User: The target is a DUF6285 domain-containing protein from Chloroflexota: MYDRPTAQELIEAVRLHLEQAIIPAVKADRKLYFQTLVAINVLKIVEREMTLREDHLEAEWERMNTFIEGGSLFEFARTDQREDVLRLANRTLCQEIRQGKYDDDDHALFAHLKQTVMEQLEVANPRYLKKLAAEDTDPSRDAWHNR
The starting minibinder is: MSLFNFEGYSKREQLLTLLGIMYGVRFFYFEEFKDNFGDDEEDFEEFEDKFEDPESAEKFADEYYDYLNEQ

Modelled complex:
């Protein structure tokens, strides 16, 4: 157990320092300015991961449980084992897809994998995710919505 | 351009592509970080523009996907 400041609060403090004090101080040095912007972006990725990780793991876990028939592993896995179990399940899923197990699936597996990708983009690049969401609501195009 | 545009893909191809994207999203940003802190620096002004507004950042992502498709 770790009290305050938490790791998330420490990372935020460093990022804010870079944004508020370092960027103005280095803006005339193009190389250092750019490298500082990249560092800030990486810290923002870490902050979003720290904020979203538990919810994303739980959501992926619940969806994956409907596709992998080894239910006892999912039923008895401790919370600290979830990533290892999901990693194994995704490896198994990849092998099953290559073998054609899901060739006749309606689209439930596609929706699950798309949701996982969207959750990872929420951490890595939320601006790109927002643009993808706007494209999905455009009725003039949607290669996956066939009627 | 859309990441989820699978027109013409078989169902198996769509599933495997999504799984590949799922593994690649985080690793791609880590590799970009490493390259930008090395001694090898390309056009610095061009890189600066990629991170200062949403349209430029997305154009960077699109160019990266085009690069991957040429490999």
């Amino acid at each position: 157990m770790y009290d305050r400041p938490t790791a998330q609060e420490l990372i935020e403090a460093v990022r804010l320092h870079l944004e508020q004090a370092i960027i103005p101080a280095v803006k005339a040095d193009r190389k250092l300015y750019f490298q500082t912007l990249v560092a800030i972006n990486v810290l923002k990725i870490v902050e979003r991961e720290m904020t979203l990780r538990e919810d994303h793991l739980e959501a992926e876990w619940e969806r994956m449980n409907t596709f992998i028939e080894g239910g006892s592993l999912f039923e008895f896995a401790r919370t600290d084992q979830r990533e290892d179990v999901l990693r194994l399940a995704n490896r198994t899923l990849c092998q099953e897809i290559r073998q054609g197990k899901y060739d006749d699936d309606d689209h439930a597996l596609f929706a699950h994998l798309k949701q996982t990708v969207m959750e990872q983009l929420e951490v890595a690049n939320p601006r790109y995710l927002k643009k993808l969401a706007a494209e999905d609501t455009d009725p003039s195009r949607d290669a996956w919505h066939n009627r | 351009m859309s990441l989820f545009n699978f027109e013409g893909y078989s169902k198996r191809e769509q599933l495997l592509t999504l799984l590949g994207i799922m593994y690649g999203v985080r690793f791609f940003y880590f590799e970009e970080f490493k390259d930008n802190f090395g001694d090898d620096e390309e056009d610095f002004e061009e890189f600066e523009d990629k991170f200062e507004d949403p349209e430029s950042a997305e154009k960077f992502a699109d160019e990266y996907y085009d690069y991957l498709n040429e490999q």

Reply: All structures and effects here come from computation, not from experiment.

User: Does L19K+E41T make this a better binder?

Reply: No, it is predicted to be a worse one. Binder L19, in helix 1, rests against target C94 and L113, while binder E41 in helix 2 has no steady contact. The variant cannot be placed reliably on the target. Burying a lysine's charge in that nonpolar spot is a plausible cause, though the substitutions are not tested apart. The starting design remains the parent sequence.

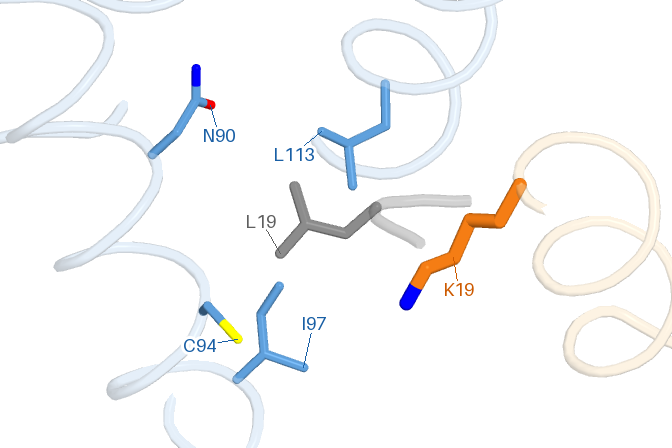
L19K overlaid on the parent's pose near target C94 and L113, with the old side chain gray, the new one orange and target residues blue. Only one of the repeated predictions is pictured each time, with dashes for its possible hydrogen bonds; the text follows the consensus of the predictions, so the two can differ.

User: True or false: L15Y+N36G strengthens binding to the target.

Reply: True, predicted binding improves. In helix 1, binder Y15 keeps the leucine's contacts with target I97, L109, F110 and L113, and its longer ring also reaches target Y102. The loop glycine largely gives up the asparagine's contacts with target F34 and V38. The pose shifts too, with binder F37 leaving the target and binder F44 meeting target Y128, so neither substitution can take sole credit. This variant becomes the parent sequence.

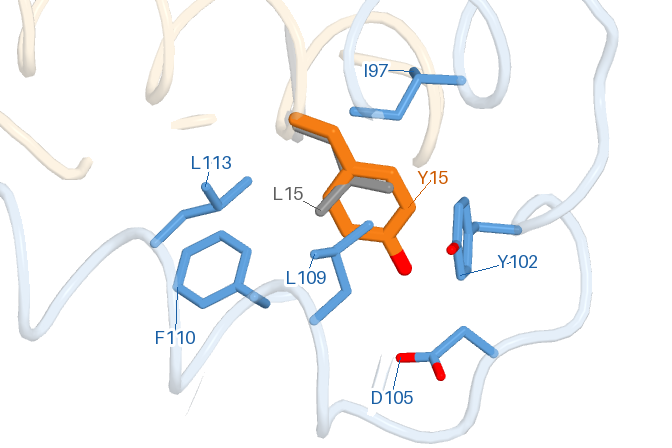
L15Y among target I97, Y102, L109, F110 and L113.

User: Were the binder to carry E48L, how would it fare relative to the parent sequence?

Reply: Likely far better. In helix 2, binder E48 touches and hydrogen-bonds to target Y128. Leucine keeps only the packing, which suggests that this ring favors a nonpolar neighbor over a charged one. Binder F44 also gains target L121, and binder F33 trades target I45 for V38 and A39. E48L is carried forward.

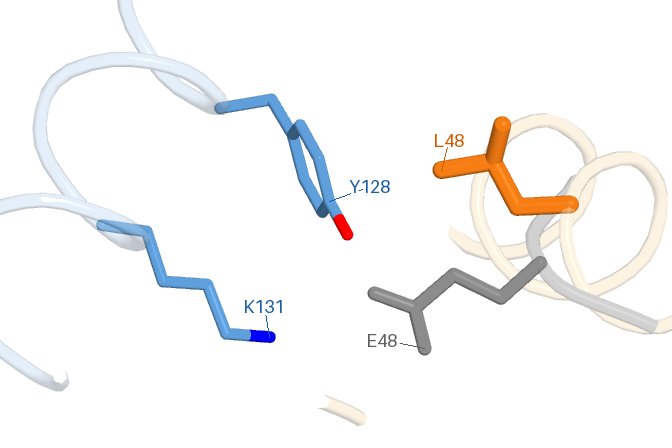
E48L beside target Y128 and K131.

User: Does F6H+Q14N improve the binder?

Reply: No, it is predicted to make it much worse. Binder F6, in the opening loop, lies against target F110, which binder Q14 in helix 1 only grazes. Neither replacement holds a steady contact. Losing the pairing of phenylalanine rings may account for the drop.

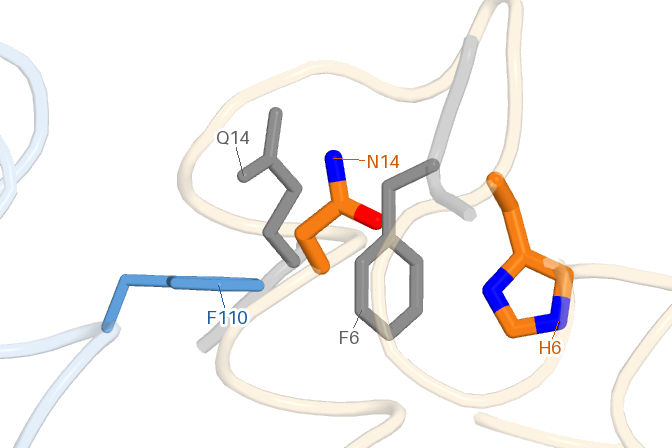
F6H and Q14N near target F110.

User: True or false: Y29I+D62E strengthens binding.

Reply: False; computed binding gets much weaker. At position 29 in helix 1, isoleucine still meets target I45 and A124 but loses the tyrosine's packing and hydrogen bond with target N125. Binder E62 in helix 3 preserves the aspartate's salt bridge to target R98, so the missing tyrosine is the likelier cause.

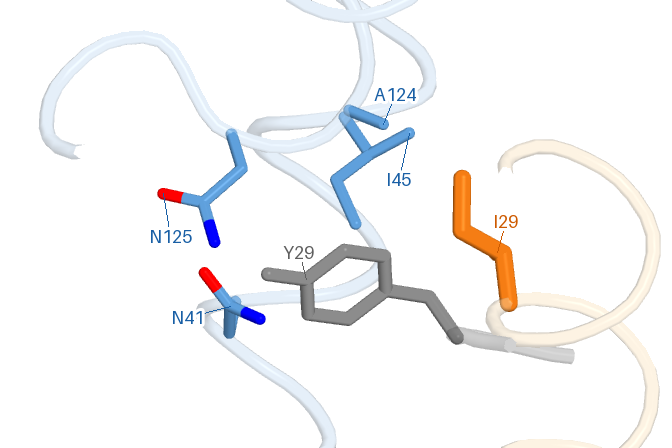
Y29I with target I45, A124 and N125.

User: How would a variant with F4Y+G36E fare?

Reply: Likely far worse than the parent sequence, and it has no dependable pose. In the parent, binder loop residue F4 nestles against target K114, V117 and M118, and binder G36 just brushes target Q35. A hydroxyl may suit that greasy patch poorly, or the other loop may need glycine's flexibility.

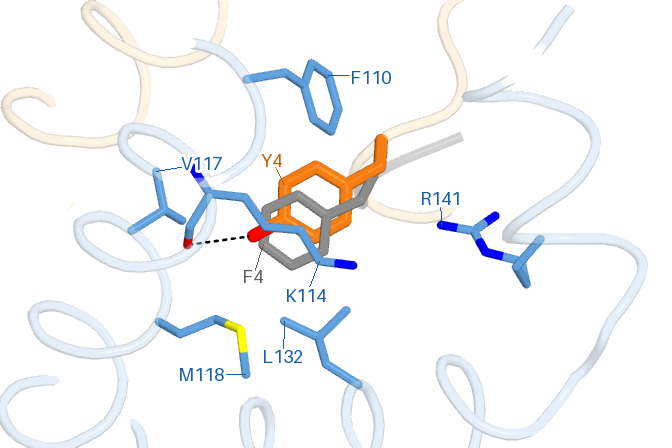
F4Y near target K114, V117 and M118.

User: Does R12Y make this a better binder?

Reply: No, the prediction is a much worse one. Binder R12 in helix 1 forms a salt bridge with target D103 and a hydrogen bond to the backbone of target R98. Tyrosine still lies against target I97, R98 and D103 but makes neither polar link. Filling the space is apparently not enough here.

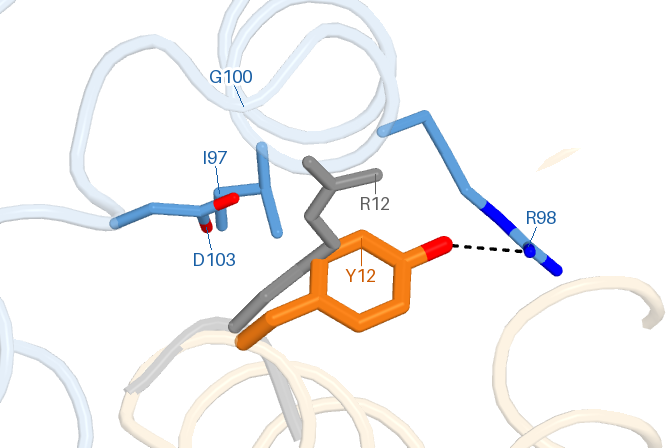
R12Y beside target I97, R98 and D103.

User: True or false: L3I+Y65H strengthens binding.

Reply: False; modelled binding falls sharply. In the opening loop, binder I3 keeps the leucine's contact with target L132 and adds Y128. In helix 3, binder H65 retains target R91 and C94 but loses Q95, and binder A61 and L68 slip off target R98 and N90. Helix 3 may sit less snugly, but the blame cannot be assigned.

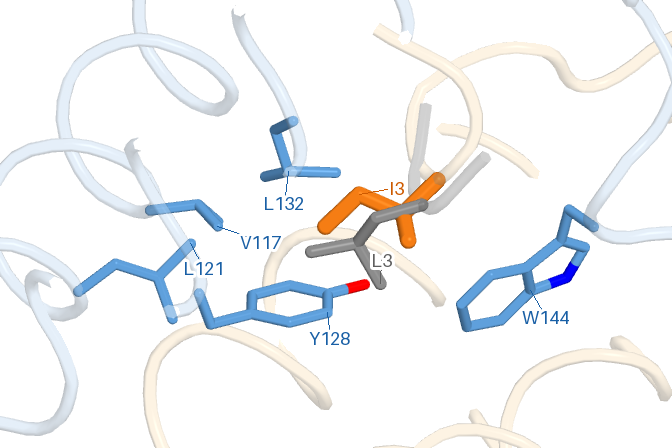
L3I near target Y128 and L132.

User: Were the binder to carry L3A+F44W, how would it compare?

Reply: Likely far worse. Alanine at binder position 3 hardly reaches target L132, where leucine packs. In helix 2, binder W44 keeps the phenylalanine's contacts with target L121, N125 and Y128 and adds A124. Either the shortened loop side chain or the bulkier ring could be costly.

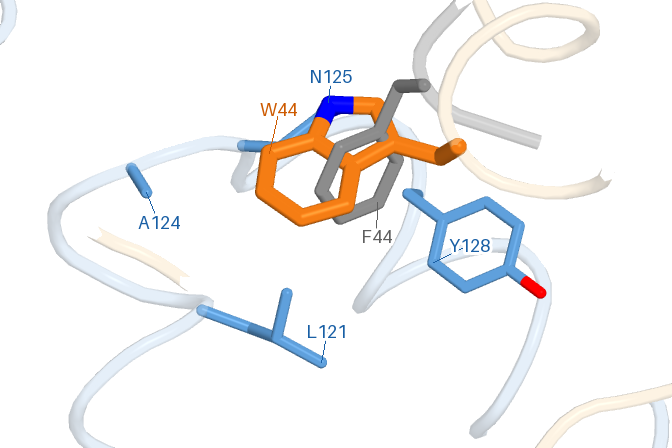
F44W against target L121, A124, N125 and Y128.

User: Does L48V+D62S give a better binder?

Reply: No, a much worse one is predicted. Binder V48 is apparently too short to cover target Y128 as leucine does, and binder S62 gives up the salt bridge to target R98. Both losses could contribute.

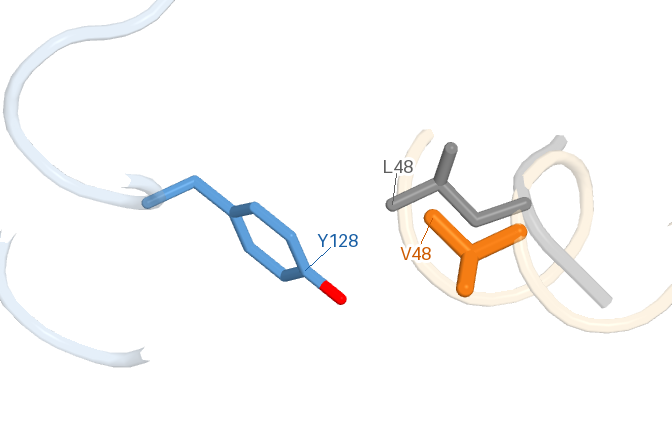
L48V beside target Y128.

User: True or false: F6Y+F44L strengthens binding.

Reply: False; predicted binding gets weaker. Binder Y6 still meets target F110, as phenylalanine does. Binder L44 keeps target N125 and Y128 but no longer reaches L121, and binder R12 loses its packing against target I97 and R98. The smaller side chain at 44 may fill its site less well.

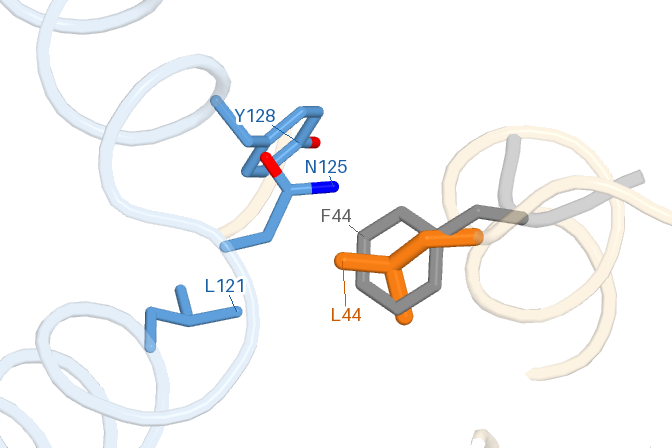
F44L with target L121, N125 and Y128.

User: How would Q14I+L19I fare against the target?

Reply: Likely far worse than the parent sequence. In helix 1, binder I14 turns a glancing contact with target F110 into packing on F110 and W144, and binder I19 touches target L113 as well as C94. Elsewhere, binder Y29 and A61 lose packing with target N125 and R98. The local gains do not explain the result, though isoleucine's branching near the backbone may strain the helix.

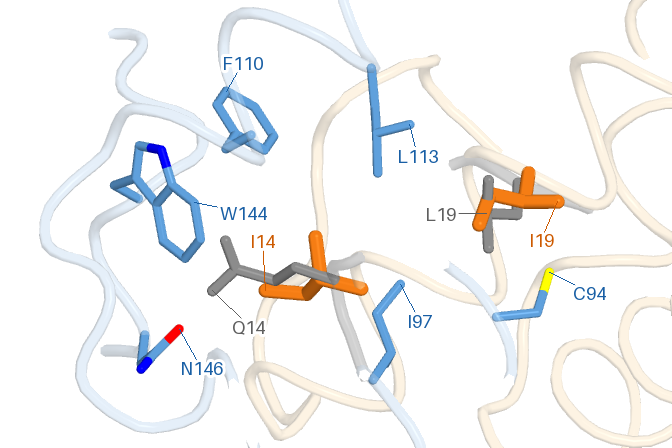
L19I and Q14I with target C94, F110, L113 and W144.

User: Does M22Q+Y65E make this a better binder?

Reply: Yes, it is predicted to. In helix 1, binder Q22 keeps the methionine's contact with target T116 and adds V117. In helix 3, binder E65 gives up the tyrosine's contacts with target R91 and Q95, keeps C94 and forms a salt bridge with R98. That charge pairing is a plausible benefit, although it is not isolated. This variant becomes the parent sequence.

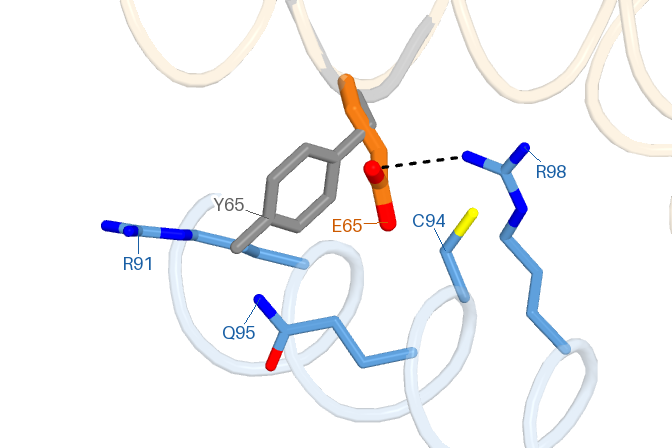
Y65E among target R91, C94, Q95 and R98.

User: True or false: R26Q+D40E strengthens binding.

Reply: False; computed binding is much weaker. Binder R26 in helix 1 lies along target Q120, which the shorter glutamine scarcely reaches. Loop position 40 has no steady contact with either acid. The salt bridge from binder K11 to target D105 also disappears, so the cost may extend beyond the substituted sites.

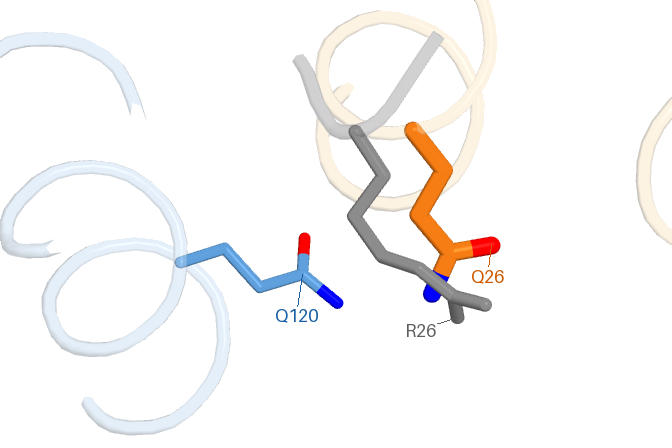
R26Q beside target Q120.

User: Were the binder to carry G36N+Q71W, how would it fare?

Reply: Likely far worse. Restoring binder N36 firms up the loop's contact with target Q35, and tryptophan at the binder's last position lies against target R87 just as glutamine does. The contacts leave the decline unexplained.

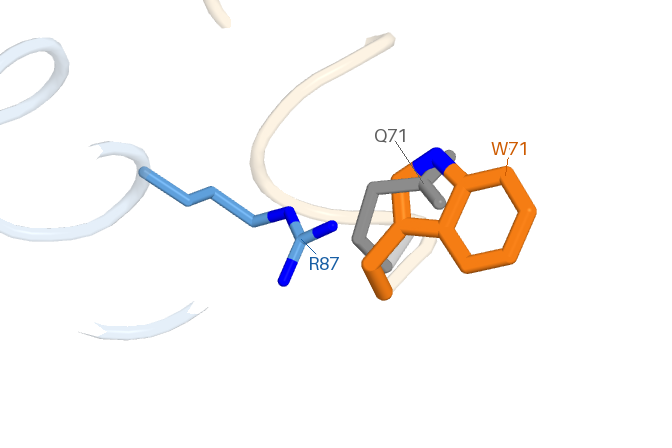
Q71W beside target R87.

User: Does L3I+E31L improve the binder?

Reply: No, it is predicted to be much worse, with no trustworthy pose. In the parent, binder L3 touches target L132, and binder E31 in helix 1 has no steady contact. Both variants containing L3I fare badly, which casts suspicion on it, but each carries another substitution.

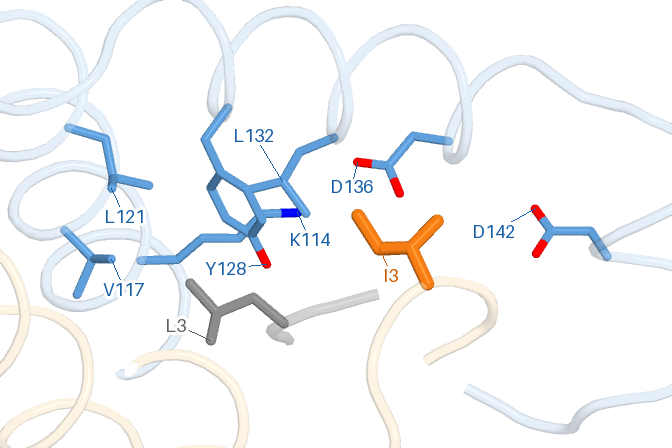
L3I overlaid on the parent's pose near target Y128 and L132.

User: True or false: Y15K strengthens binding.

Reply: False; modelled binding weakens. Binder K15 still runs along target I97, Y102, L109 and L113, and its backbone hydrogen-bond partner is target Y102 instead of D106. It loses target F110, however. This mostly nonpolar pocket seems to prefer a broad ring to a slender, charged chain.

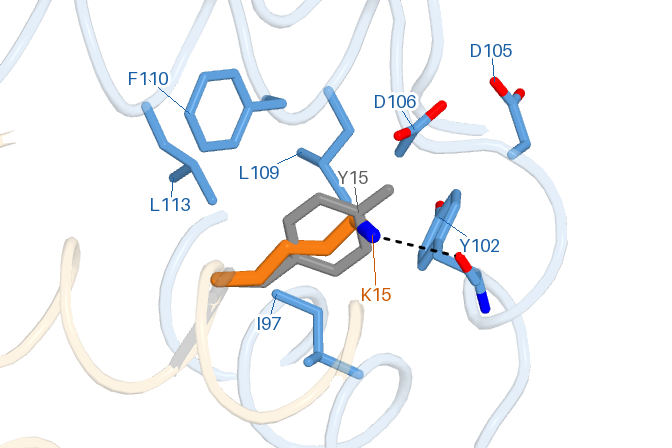
Y15K among target I97, Y102, D106, L109, F110 and L113.

User: How would a variant with S2N+E52K compare?

Reply: Likely on par with the parent sequence, which stays in place. Neither original residue contacts the target steadily. Binder N2 in the opening loop merely skims target E135, and binder K52 in helix 2 finds no lasting partner, so both positions appear peripheral.

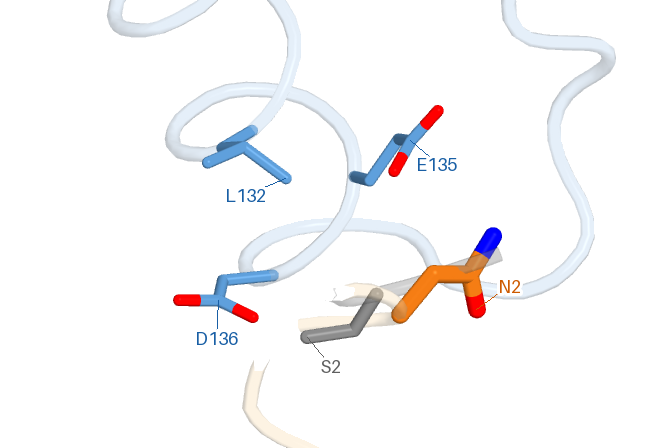
S2N near target L132, E135 and D136.

User: Does Q14L+F44Y make this a better binder?

Reply: No, a far worse one is predicted, and its placement is uncertain. In the parent, binder Q14 grazes target F110, while binder F44 sits against target L121, N125 and Y128. An added hydroxyl may fit poorly there, but every variant altering position 14 also fares badly, so either could be responsible.

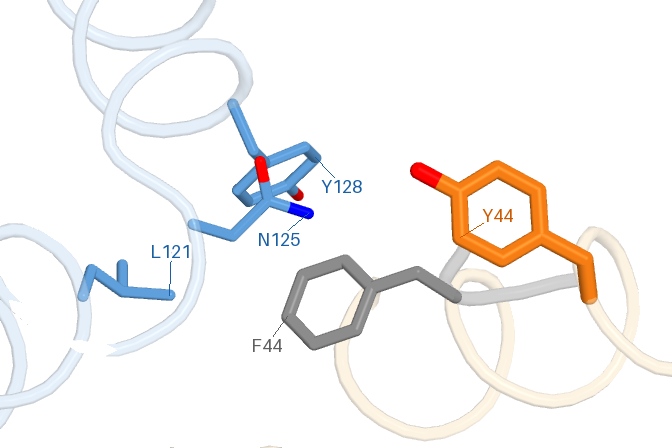
F44Y overlaid on the parent's pose near target L121, N125 and Y128.

User: Which design is best overall?

Reply: The one carrying L15Y+M22Q+N36G+E48L+Y65E, with a confidently modelled interface and far better predicted binding than the start: MSLFNFEGYSKREQYLTLLGIQYGVRFFYFEEFKDGFGDDEEDFEEFLDKFEDPESAEKFADEYEDYLNEQ

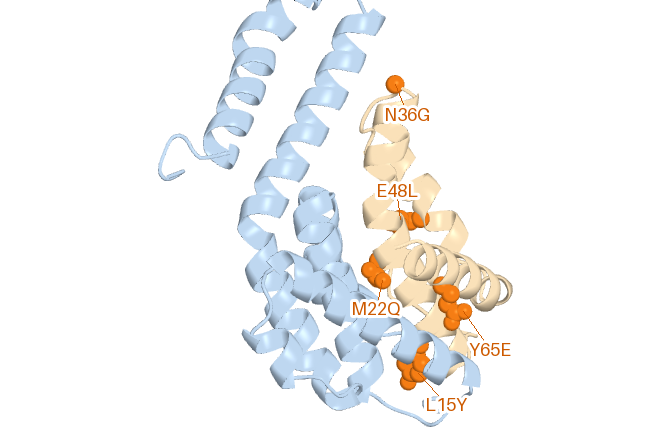
The final complex, with the target pale blue, the binder pale orange and side chains that differ from the start as orange spheres.

User: What does this target want from a binder?

Reply: The predictions favor a largely nonpolar face with polar anchors. The clearest evidence comes from single substitutions: leucine at binder position 48 against target Y128, arginine at 12 pairing with target D103, and tyrosine rather than lysine at 15, in the pocket around target I97 and F110.

Paired substitutions give less certain support to binder L3, F4 and F6 over target L132, M118 and F110, binder L19 against target C94, binder R26 along target Q120, binder Y29 bonding to target N125, and binder F44 against target L121 and Y128. Acids at binder positions 58, 62 and 65 complement target R98, while binder Q22 and G36 each arrive as part of a favorable pair.

The predictions argue against putting charges into the nonpolar sites, shortening side chains that only just reach the target, and trading polar anchors for bulk. Even conservative swaps call for caution, since added contacts often come with weaker predicted binding.